Substitutions in an antibody Fv against a plant SKP1-like protein

The target is an SKP1-like protein from Viridiplantae: MDEKVKLRSADGEIFEVDADVAFSSLTIKNMIEDTGASTPVPVPNVNSKVLSKIIEYCNYHVEQERKAGNADEQTKSQLETESKRWDKDYINVDQAVLYDLILAANFLNIKGLLDLCCQTVAEIIKGKTPEQIRQYFHIKNDFTPEEEEEVRKENQWAFE

The starting Fv, with VH and VL each numbered sequentially: VH: QVQLVQSGAEVKKPGASVKVSCKASGYTFTKLPINWVRQAPRQGLEWMGMIEPIYGQTRYAQKFKDRVTMTRDTSTSTVYMELSSLRSEDTAVYYCARGSLALLISLFDYWGQGTLVTVSS VL: DIVMTQTPLSLSVTPGQPASISCRSSESLDLSSELRSLYWYLHKPGQPPQLLIYLTSVRASGVPDRFSGSGSGTDFTLKISRVEAEDVGVYYCMQSSLFTATFGGGTKVEIK

This is the structural model for those sequences.
Amino acid sequence: MDEKVKLRSADGEIFEVDADVAFSSLTIKNMIEDTGASTPVPVPNVNSKVLSKIIEYCNYHVEQERKAGNADEQTKSQLETESKRWDKDYINVDQAVLYDLILAANFLNIKGLLDLCCQTVAEIIKGKTPEQIRQYFHIKNDFTPEEEEEVRKENQWAFE
Amino acid sequence: QVQLVQSGAEVKKPGASVKVSCKASGYTFTKLPINWVRQAPRQGLEWMGMIEPIYGQTRYAQKFKDRVTMTRDTSTSTVYMELSSLRSEDTAVYYCARGSLALLISLFDYWGQGTLVTVSS
Amino acid sequence: DIVMTQTPLSLSVTPGQPASISCRSSESLDLSSELRSLYWYLHKPGQPPQLLIYLTSVRASGVPDRFSGSGSGTDFTLKISRVEAEDVGVYYCMQSSLFTATFGGGTKVEIK
């Protein structure tokens, strides 16, 4: 809690977080246990935009756990309601960001975040027709030839 | 045009390993996972596992988990499937296939041409 | 791993007649009350498999409307309203979940 850890994103940005926030990731915890935290801990393949979003989640939930410590049942219930509301706003992101978060949360072993992401995908799907799901996720067979060509053009640079 | 181009046919002896490559083009390689599926003679399609290229995370079917390794090289947009301790029943055509963008809705829309691996003494 | 069971193993059909293929999963494939993670592929000799149906009932691009899929829970069906010579091959159901997939054993469709 009082102790700080520096994390280095894949693109080199440094993030300073409380040690217990860093330990929300089992992957980061294991890295710290193996090599220590006297120098910035590299978080391979996670860029600064995604890492910042993950740290936001971990910060919030560590603070909520601290508040819940010795609290009575009524206060714990209020904190749980607050956390669910916060989570809903936090994960109100477009599909591309949600995909990035799922991959990163799985990679970093942040169970609460992965569960939130998967629940959010399930809720997006719930009550939708196959046509609505197709439109939302842009599944390949739902693009017109023109739309498919535009997606290819946007992605072409990655293979040249 | 999305394309998955696999390495050529291989002949191996029992106990050896084989490494099949799959080079992706026509889309952003890191945005979608690659799956491996095989078909032995007179057998059905068999999912072996997948790799997502950003982190290199893998999942393997239980049958193969102790013998298969999947890797990727993002600089060449290529995935690799290595199967070790080969047996005669590993003789099959091996396909790579691109997964979809929708995580709980996963389908294989583009397939490689297949790579025949023959295991014989 | 989820087990997928297809019946029949083979089907010999007179051209123009209907065909029906059943797929059963060891667990429910429901994503919601409206969506199921069940897919159908056609594998013709010498070609890679071809996606026919996704999300149980949605035809892939270019797939004729004589193909239809249905089902929920653990029981799914692919129907071909009028089998044509080009429909010959082995049909597979597949389930998928986060990062995993399982194929059924296949159903060979032949013309008599």
């Amino acid at each position: 809690m009082d102790e700080k850890v520096k994390l280095r994103s894949a693109d080199g940005e440094i993030f300073e977080v409380d040690a217990d926030v860093a330990f929300s990731s089992l992957t980061i915890k294991n890295m710290i246990e193996d090599t220590g935290a006297s120098t910035p801990v590299p978080v391979p393949n996670v860029n600064s935009k995604v890492l910042s979003k993950i740290i936001e989640y971990c910060n919030y939930h560590v603070e909520q756990e601290r508040k819940a410590g010795n609290a009575d049942e009524q206060t714990k219930s209020q904190l749980e309601t607050e956390s669910k509301r916060w989570d809903k706003d936090y994960i109100n992101v477009d599909q591309a960001v949600l995909y990035d978060l799922i991959l990163a949360a799985n990679f970093l072993n942040i169970k609460g975040l992965l569960d939130l992401c998967c629940q959010t995908v399930a809720e997006i799907i719930k009550g939708k027709t196959p046509e609505q799901i197709r439109q939302y996720f842009h599944i390949k067979n739902d693009f017109t030839p023109e739309e498919e060509e535009e997606v290819r053009k946007e992605n072409q640079w990655a293979f040249e | 045009q999305v394309q998955l181009v696999q390495s050529g046919a291989e002949v191996k002896k029992p106990g050896a390993s084989v490494k099949v490559s799959c080079k992706a083009s026509g889309y952003t390689f890191t945005k979608l996972p690659i799956n491996w599926v095989r078909q032995a003679p007179r057998q059905g399609l068999e999912w072996m596992g997948m790799i997502e290229p950003i982190y290199g995370q893998t999942r393997y079917a239980q049958k193969f988990k102790d013998r298969v390794t999947m890797t990727r090289d993002t600089s060449t947009s290529t995935v690799y499937m290595e199967l070790s301790s080969l047996r005669s029943e590993d003789t099959a055509v091996y396909y790579c296939a691109r997964g979809s963008l929708a995580l709980l809705i996963s389908l294989f829309d583009y397939w490689g041409q297949g790579t025949l691996v023959t295991v014989s003494s | 791993d989820i087990v997928m069971t297809q019946t029949p193993l083979s089907l010999s059909v007179t051209p123009g007649q209907p065909a029906s293929i059943s797929c059963r999963s060891s667990e429910s494939l429901d994503l919601s009350s409206e969506l199921r993670s069940l897919y159908w592929y056609l594998h013709k000799p010498g070609q890679p498999p071809q996606l026919l149906i996704y999300l149980t009932s949605v035809r892939a691009s270019g797939v004729p409307d004589r193909f239809s899929g249905s089902g929920s829970g653990t029981d799914f069906t692919l129907k071909i309203s009028r089998v044509e010579a080009e429909d010959v091959g082995v049909y597979y159901c597949m389930q998928s979940s986060l990062f995993t997939a399982t194929f059924g054993g296949g159903t060979k469709v032949e013309i008599k």

Every structure and effect described here rests on a computed prediction of the interface, not on a measurement.

Variant 1 puts isoleucine in place of VH Phe29, aspartate in place of VH Tyr55 and valine in place of VL Leu35. VH Phe29 has no stable target contact, VH Tyr55 rests against target Asn45, Val46, Leu103, Ala104 and Phe107, and VL Leu35 meets target Ile125, Pro130 and Ile133. The variant ranks far lower than the start and cannot be placed reliably. A charge on the tyrosine's largely nonpolar patch is a plausible cause, though no substitution is isolated.

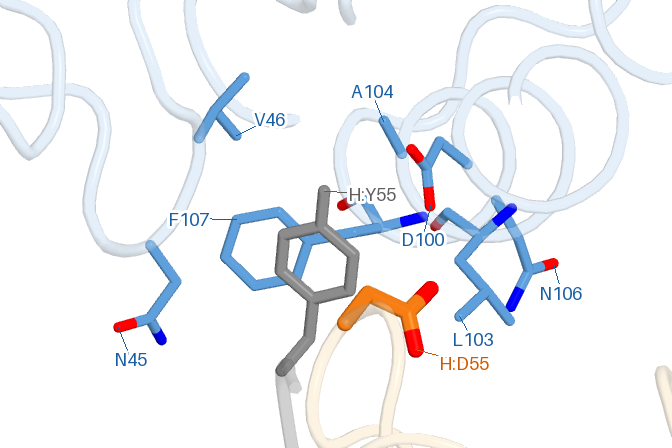
Aspartate (orange) in place of VH Tyr55 (gray), with target residues including Leu103 and Phe107 (blue). Here and below, any dashes link polar atoms that lie close in one sampled model; a bond that most other predictions lack is treated as absent in the text.

Variant 2 has alanine in place of VH Thr28, which makes no lasting contact, and aspartate in place of VH Glu52, which touches target Leu103. The pair is predicted to be harmful. No dependable binding geometry emerges, so contacts cannot explain the loss.

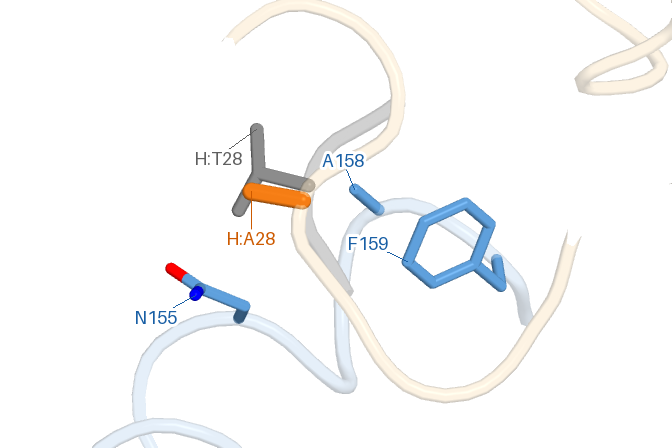
Alanine in place of VH Thr28, with target Asn155, Ala158 and Phe159.

Variant 3 carries arginine in place of VH Gln57, which hydrogen-bonds to target Asn106 and the backbone of Leu103 and Phe107, and leans on Phe107. This substitution alone is expected to reduce affinity sharply, and the binding mode becomes uncertain. The longer, charged arginine probably cannot reproduce the amide's hydrogen bonds.

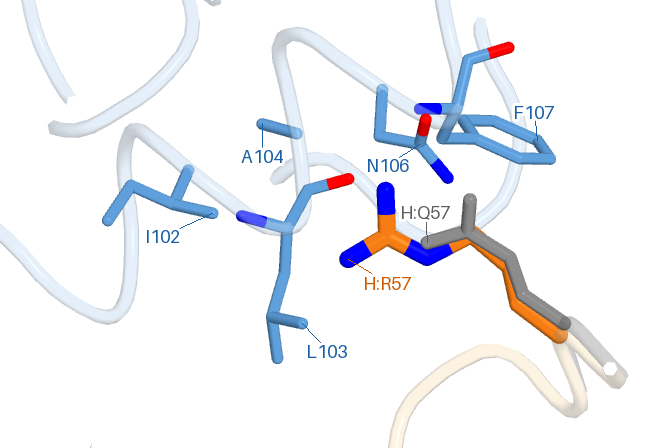
Arginine in place of VH Gln57, with target Leu103, Asn106 and Phe107.

Variant 4 puts leucine in place of VL Val58, which contacts target Pro130, and phenylalanine in place of VL Leu98, which grazes target Ile102 and Cys118. It ranks lower. The phenylalanine meets target Leu114 and Cys118, but the new leucine only brushes Pro130 and Ile133. The Fv shifts and CDR-L1 loses contacts with target Ile125 and Ile133, suggesting that added bulk disturbs packing elsewhere.

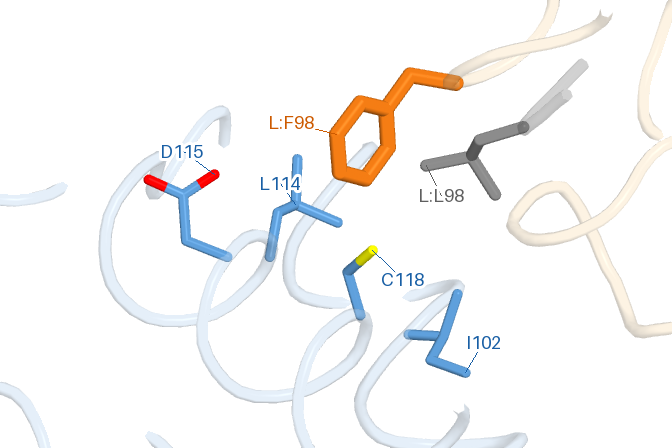
Phenylalanine in place of VL Leu98, with target Leu114 and Cys118.

Variant 5 has glycine in place of both VH Ala102 and VH Leu107 in CDR-H3. The alanine lies against target Phe137, and the leucine just reaches target Ile139. The pair is predicted to be helpful, giving the best design so far. VH Gly102 skims target Tyr99, Phe137 and Ile139, while VH Gly107 has no stable contact. Glycine's small size and flexibility may let the Fv resettle: VH Gln1, Val2 and Gly26 now reach target Glu148, Asp142 and Phe143, although VL Leu35 leaves target Ile125 and Ile133.

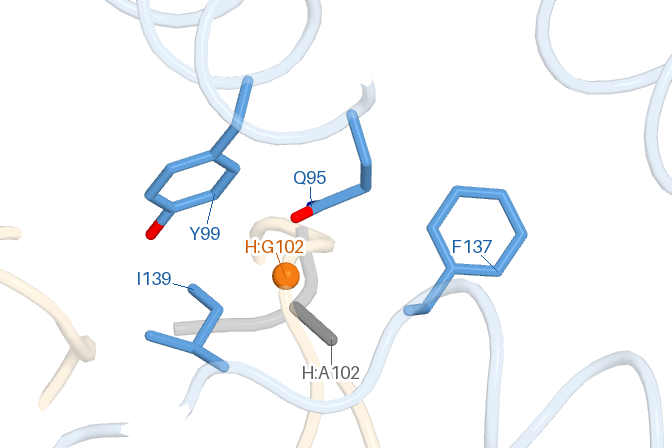
Glycine in place of VH Ala102, with target Tyr99, Phe137 and Ile139.

Variant 6 brings asparagine in place of VH Tyr27, which touches target Asn141 and Asp142, and leucine in place of VH Tyr55, still on its patch around target Phe107. It ranks much lower, with no trustworthy placement. Nonpolar character alone may not replace the ring at VH 55, though the other substitution could also be responsible.

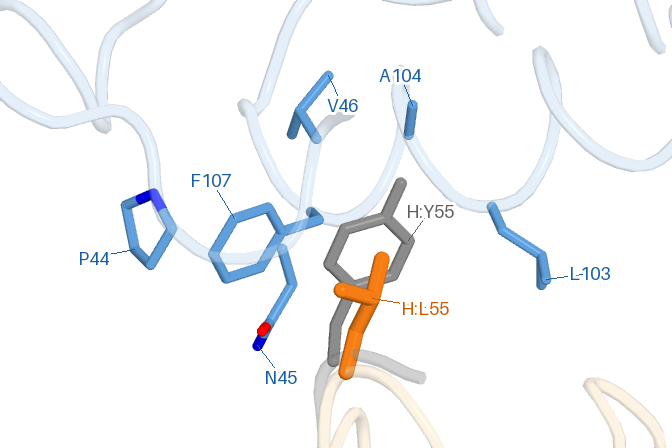
Leucine in place of VH Tyr55, with target Val46, Leu103 and Phe107.

Variant 7 puts tryptophan in place of VH Tyr27, asparagine in place of VH Tyr55 and isoleucine in place of VH Gly102. The tyrosines have the contacts just described, and the glycine lightly touches target Tyr99, Phe137 and Ile139. A large drop in affinity is expected, and the modelled complex is unreliable. Every variant so far lacking VH Tyr55 fares badly, which implicates its loss without isolating it.

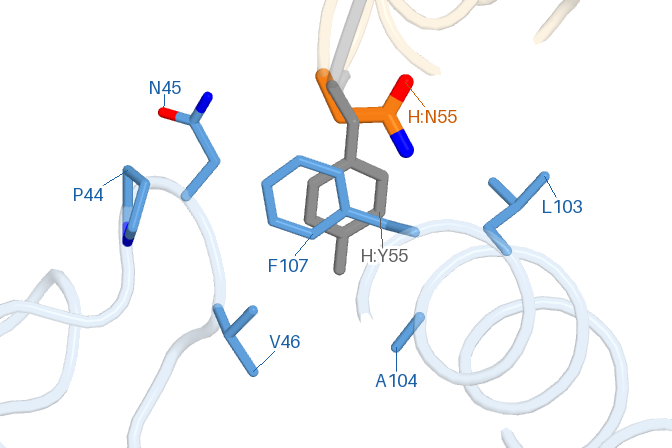
Asparagine in place of VH Tyr55, with target Asn45, Leu103 and Phe107.

Variant 8 has tryptophan in place of VL Ser57, which grazes target Pro130, and glutamine in place of VL Phe99, which rests on target Asn106. The combination is predicted to be harmful. The tryptophan reaches target Ile133, but the glutamine keeps only faint contact with Asn106. The Fv moves and three VH hydrogen bonds to the target disappear, including one from VH Gln57, which may outweigh the new packing.

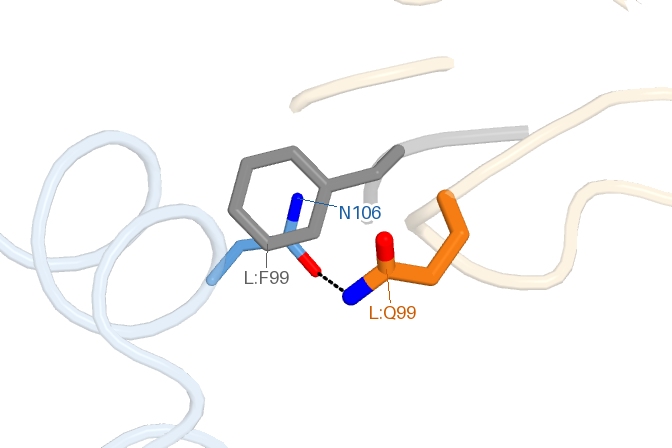
Glutamine in place of VL Phe99, with target Asn106.

Variant 9 carries isoleucine in place of VH Ser106, a CDR-H3 residue with no consistent target contact. It is expected to enhance affinity and becomes the best design so far. The isoleucine packs against target Ile139. As the Fv shifts, VH Leu103 and VH Ile105 gain target Val121, and VL Leu98 gains target Ile102. This broader hydrophobic contact apparently outweighs losing the contacts that VH Gln1, Val2 and Gly26 gained earlier.

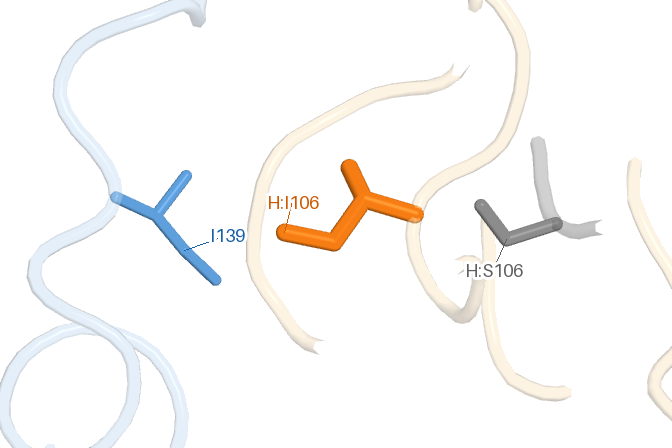
Isoleucine in place of VH Ser106, with target Ile139.

Variant 10 puts lysine in place of VH Glu52, beside target Leu103, and glutamine in place of VL Arg59, whose backbone hydrogen-bonds to target Arg134. It ranks far lower and yields no credible binding geometry. Lysine may fit poorly against the target leucine, but the two effects cannot be separated.

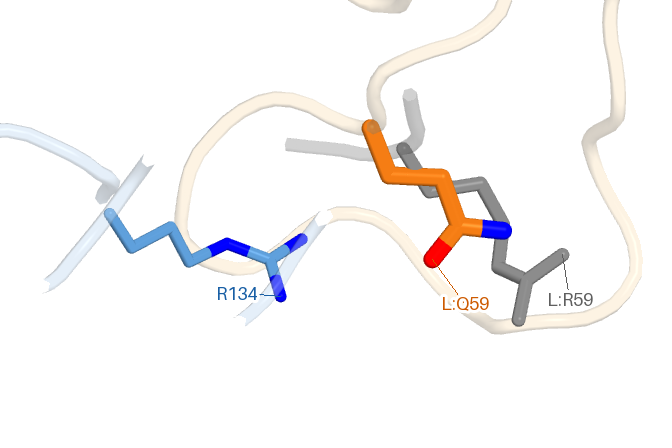
Glutamine in place of VL Arg59, with target Arg134.

Variant 11 has lysine in place of VL Leu31, which contacts target Ala122 and Ile125. It is predicted to be harmless but no better, and is not kept. The lysine makes no lasting contact. New interactions in the shifted complex, including a salt bridge from VH Arg98 to target Asp142, may offset the lost packing.

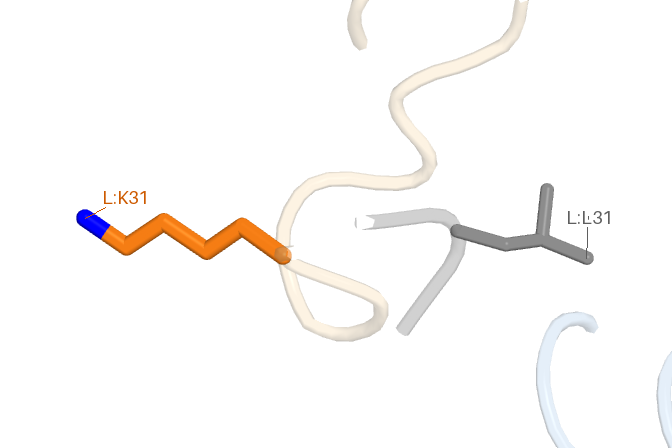
Lysine in place of VL Leu31, with no target residue near enough to show.

Variant 12 combines isoleucine in place of VH Glu52, threonine in place of VH Gly99 and isoleucine in place of VL Leu31. The glutamate touches target Leu103, the glycine has no stable contact, and the leucine meets target Ala122 and Ile125. Ranking far higher, this becomes the best design so far. Both isoleucines keep their predecessors' partners, the threonine stays clear of the target, and a shift brings VL Val58 onto target Ile133 while a few other contacts lapse. Removing a charge beside target Leu103 is a plausible reason, but no single substitution can be credited.

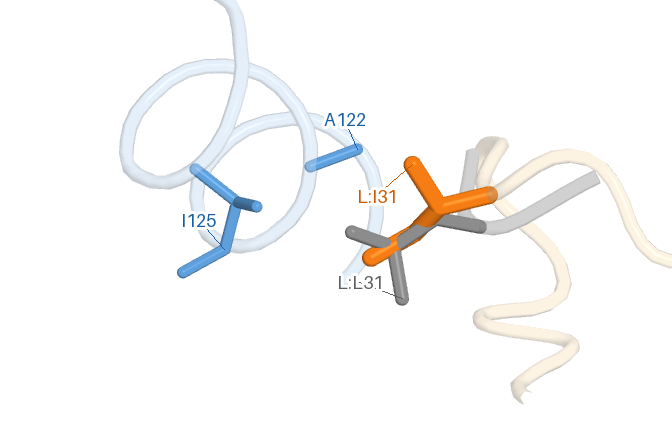
Isoleucine in place of VL Leu31, with target Ala122 and Ile125.

Variant 13 puts phenylalanine in place of VH Leu104, which lies on target Tyr99, and tryptophan in place of VL Val58, which touches target Pro130, Ile133 and Arg134. Affinity is expected to fall. The phenylalanine adds target Ile102 and Leu103, and the tryptophan trades Arg134 for Thr129. However, VH Ile105 loses target Val121 and VL Leu55 loses target Ile133, so the larger rings may displace useful packing.

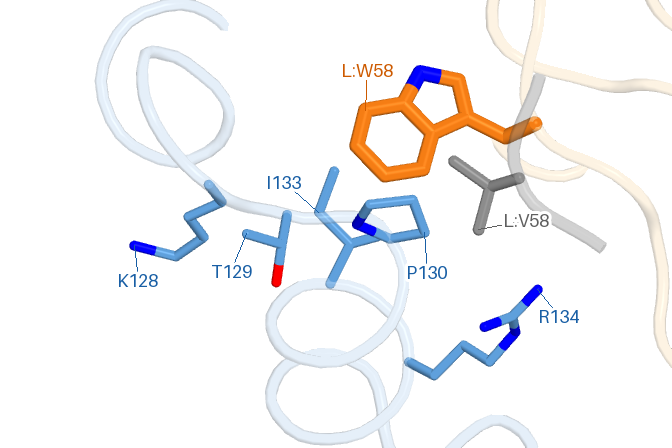
Tryptophan in place of VL Val58, with target Thr129, Pro130 and Ile133.

Variant 14 has glutamate in place of VL Ile31, which sits against target Ala122 and Ile125. It ranks about level with the best design so far and is not kept. The glutamate has no steady partner, while the backbone of VL Arg59 gains a hydrogen bond to target Arg134. Since either charge is tolerated, packing at VL 31 seems dispensable.

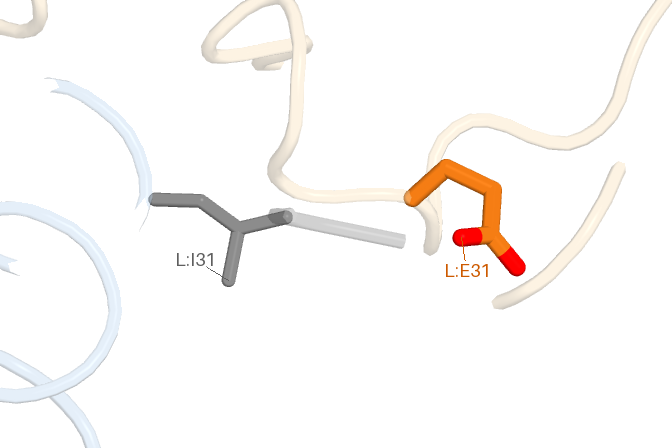
Glutamate in place of VL Ile31, with no target residue near enough to show.

The best design overall is variant 12, which ranks far higher than the start and carries VH Ile52, Thr99, Gly102, Ile106 and Gly107 with VL Ile31: VH: QVQLVQSGAEVKKPGASVKVSCKASGYTFTKLPINWVRQAPRQGLEWMGMIIPIYGQTRYAQKFKDRVTMTRDTSTSTVYMELSSLRSEDTAVYYCARTSLGLLIIGFDYWGQGTLVTVSS VL: DIVMTQTPLSLSVTPGQPASISCRSSESLDISSELRSLYWYLHKPGQPPQLLIYLTSVRASGVPDRFSGSGSGTDFTLKISRVEAEDVGVYYCMQSSLFTATFGGGTKVEIK

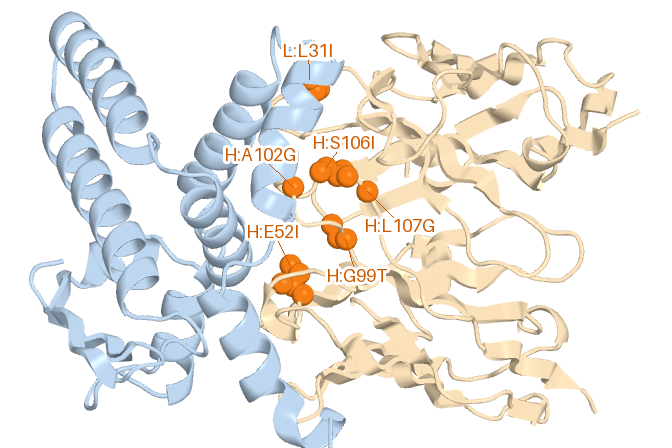
The final complex, with the target pale blue, the Fv pale orange and substituted side chains as orange spheres.

The predictions favor a binder that covers this target's nonpolar helical surface with aliphatic side chains. In CDR-H3, VH Leu103, Leu104, Ile105 and Ile106 together cover target Tyr99, Val121, Ile125 and Phe137, with glycines favored as a pair at VH 102 and 107. VL Leu55, Val58 and Leu98 extend the packing to target Ile133, Pro130 and Cys118.

In CDR-H2, they favor glutamine at VH 57 for hydrogen bonds to target Asn106. Combined substitutions also point to tyrosine at VH 55, an uncharged, nonpolar side chain at VH 52 and phenylalanine at VL 99, all around target Leu103. VL 31 is permissive. The predictions argue against arginine at VH 57 and, less directly, against replacing VH Tyr55 or enlarging VL 58, VL 98 and VH 104, where added bulk comes with lost contacts elsewhere.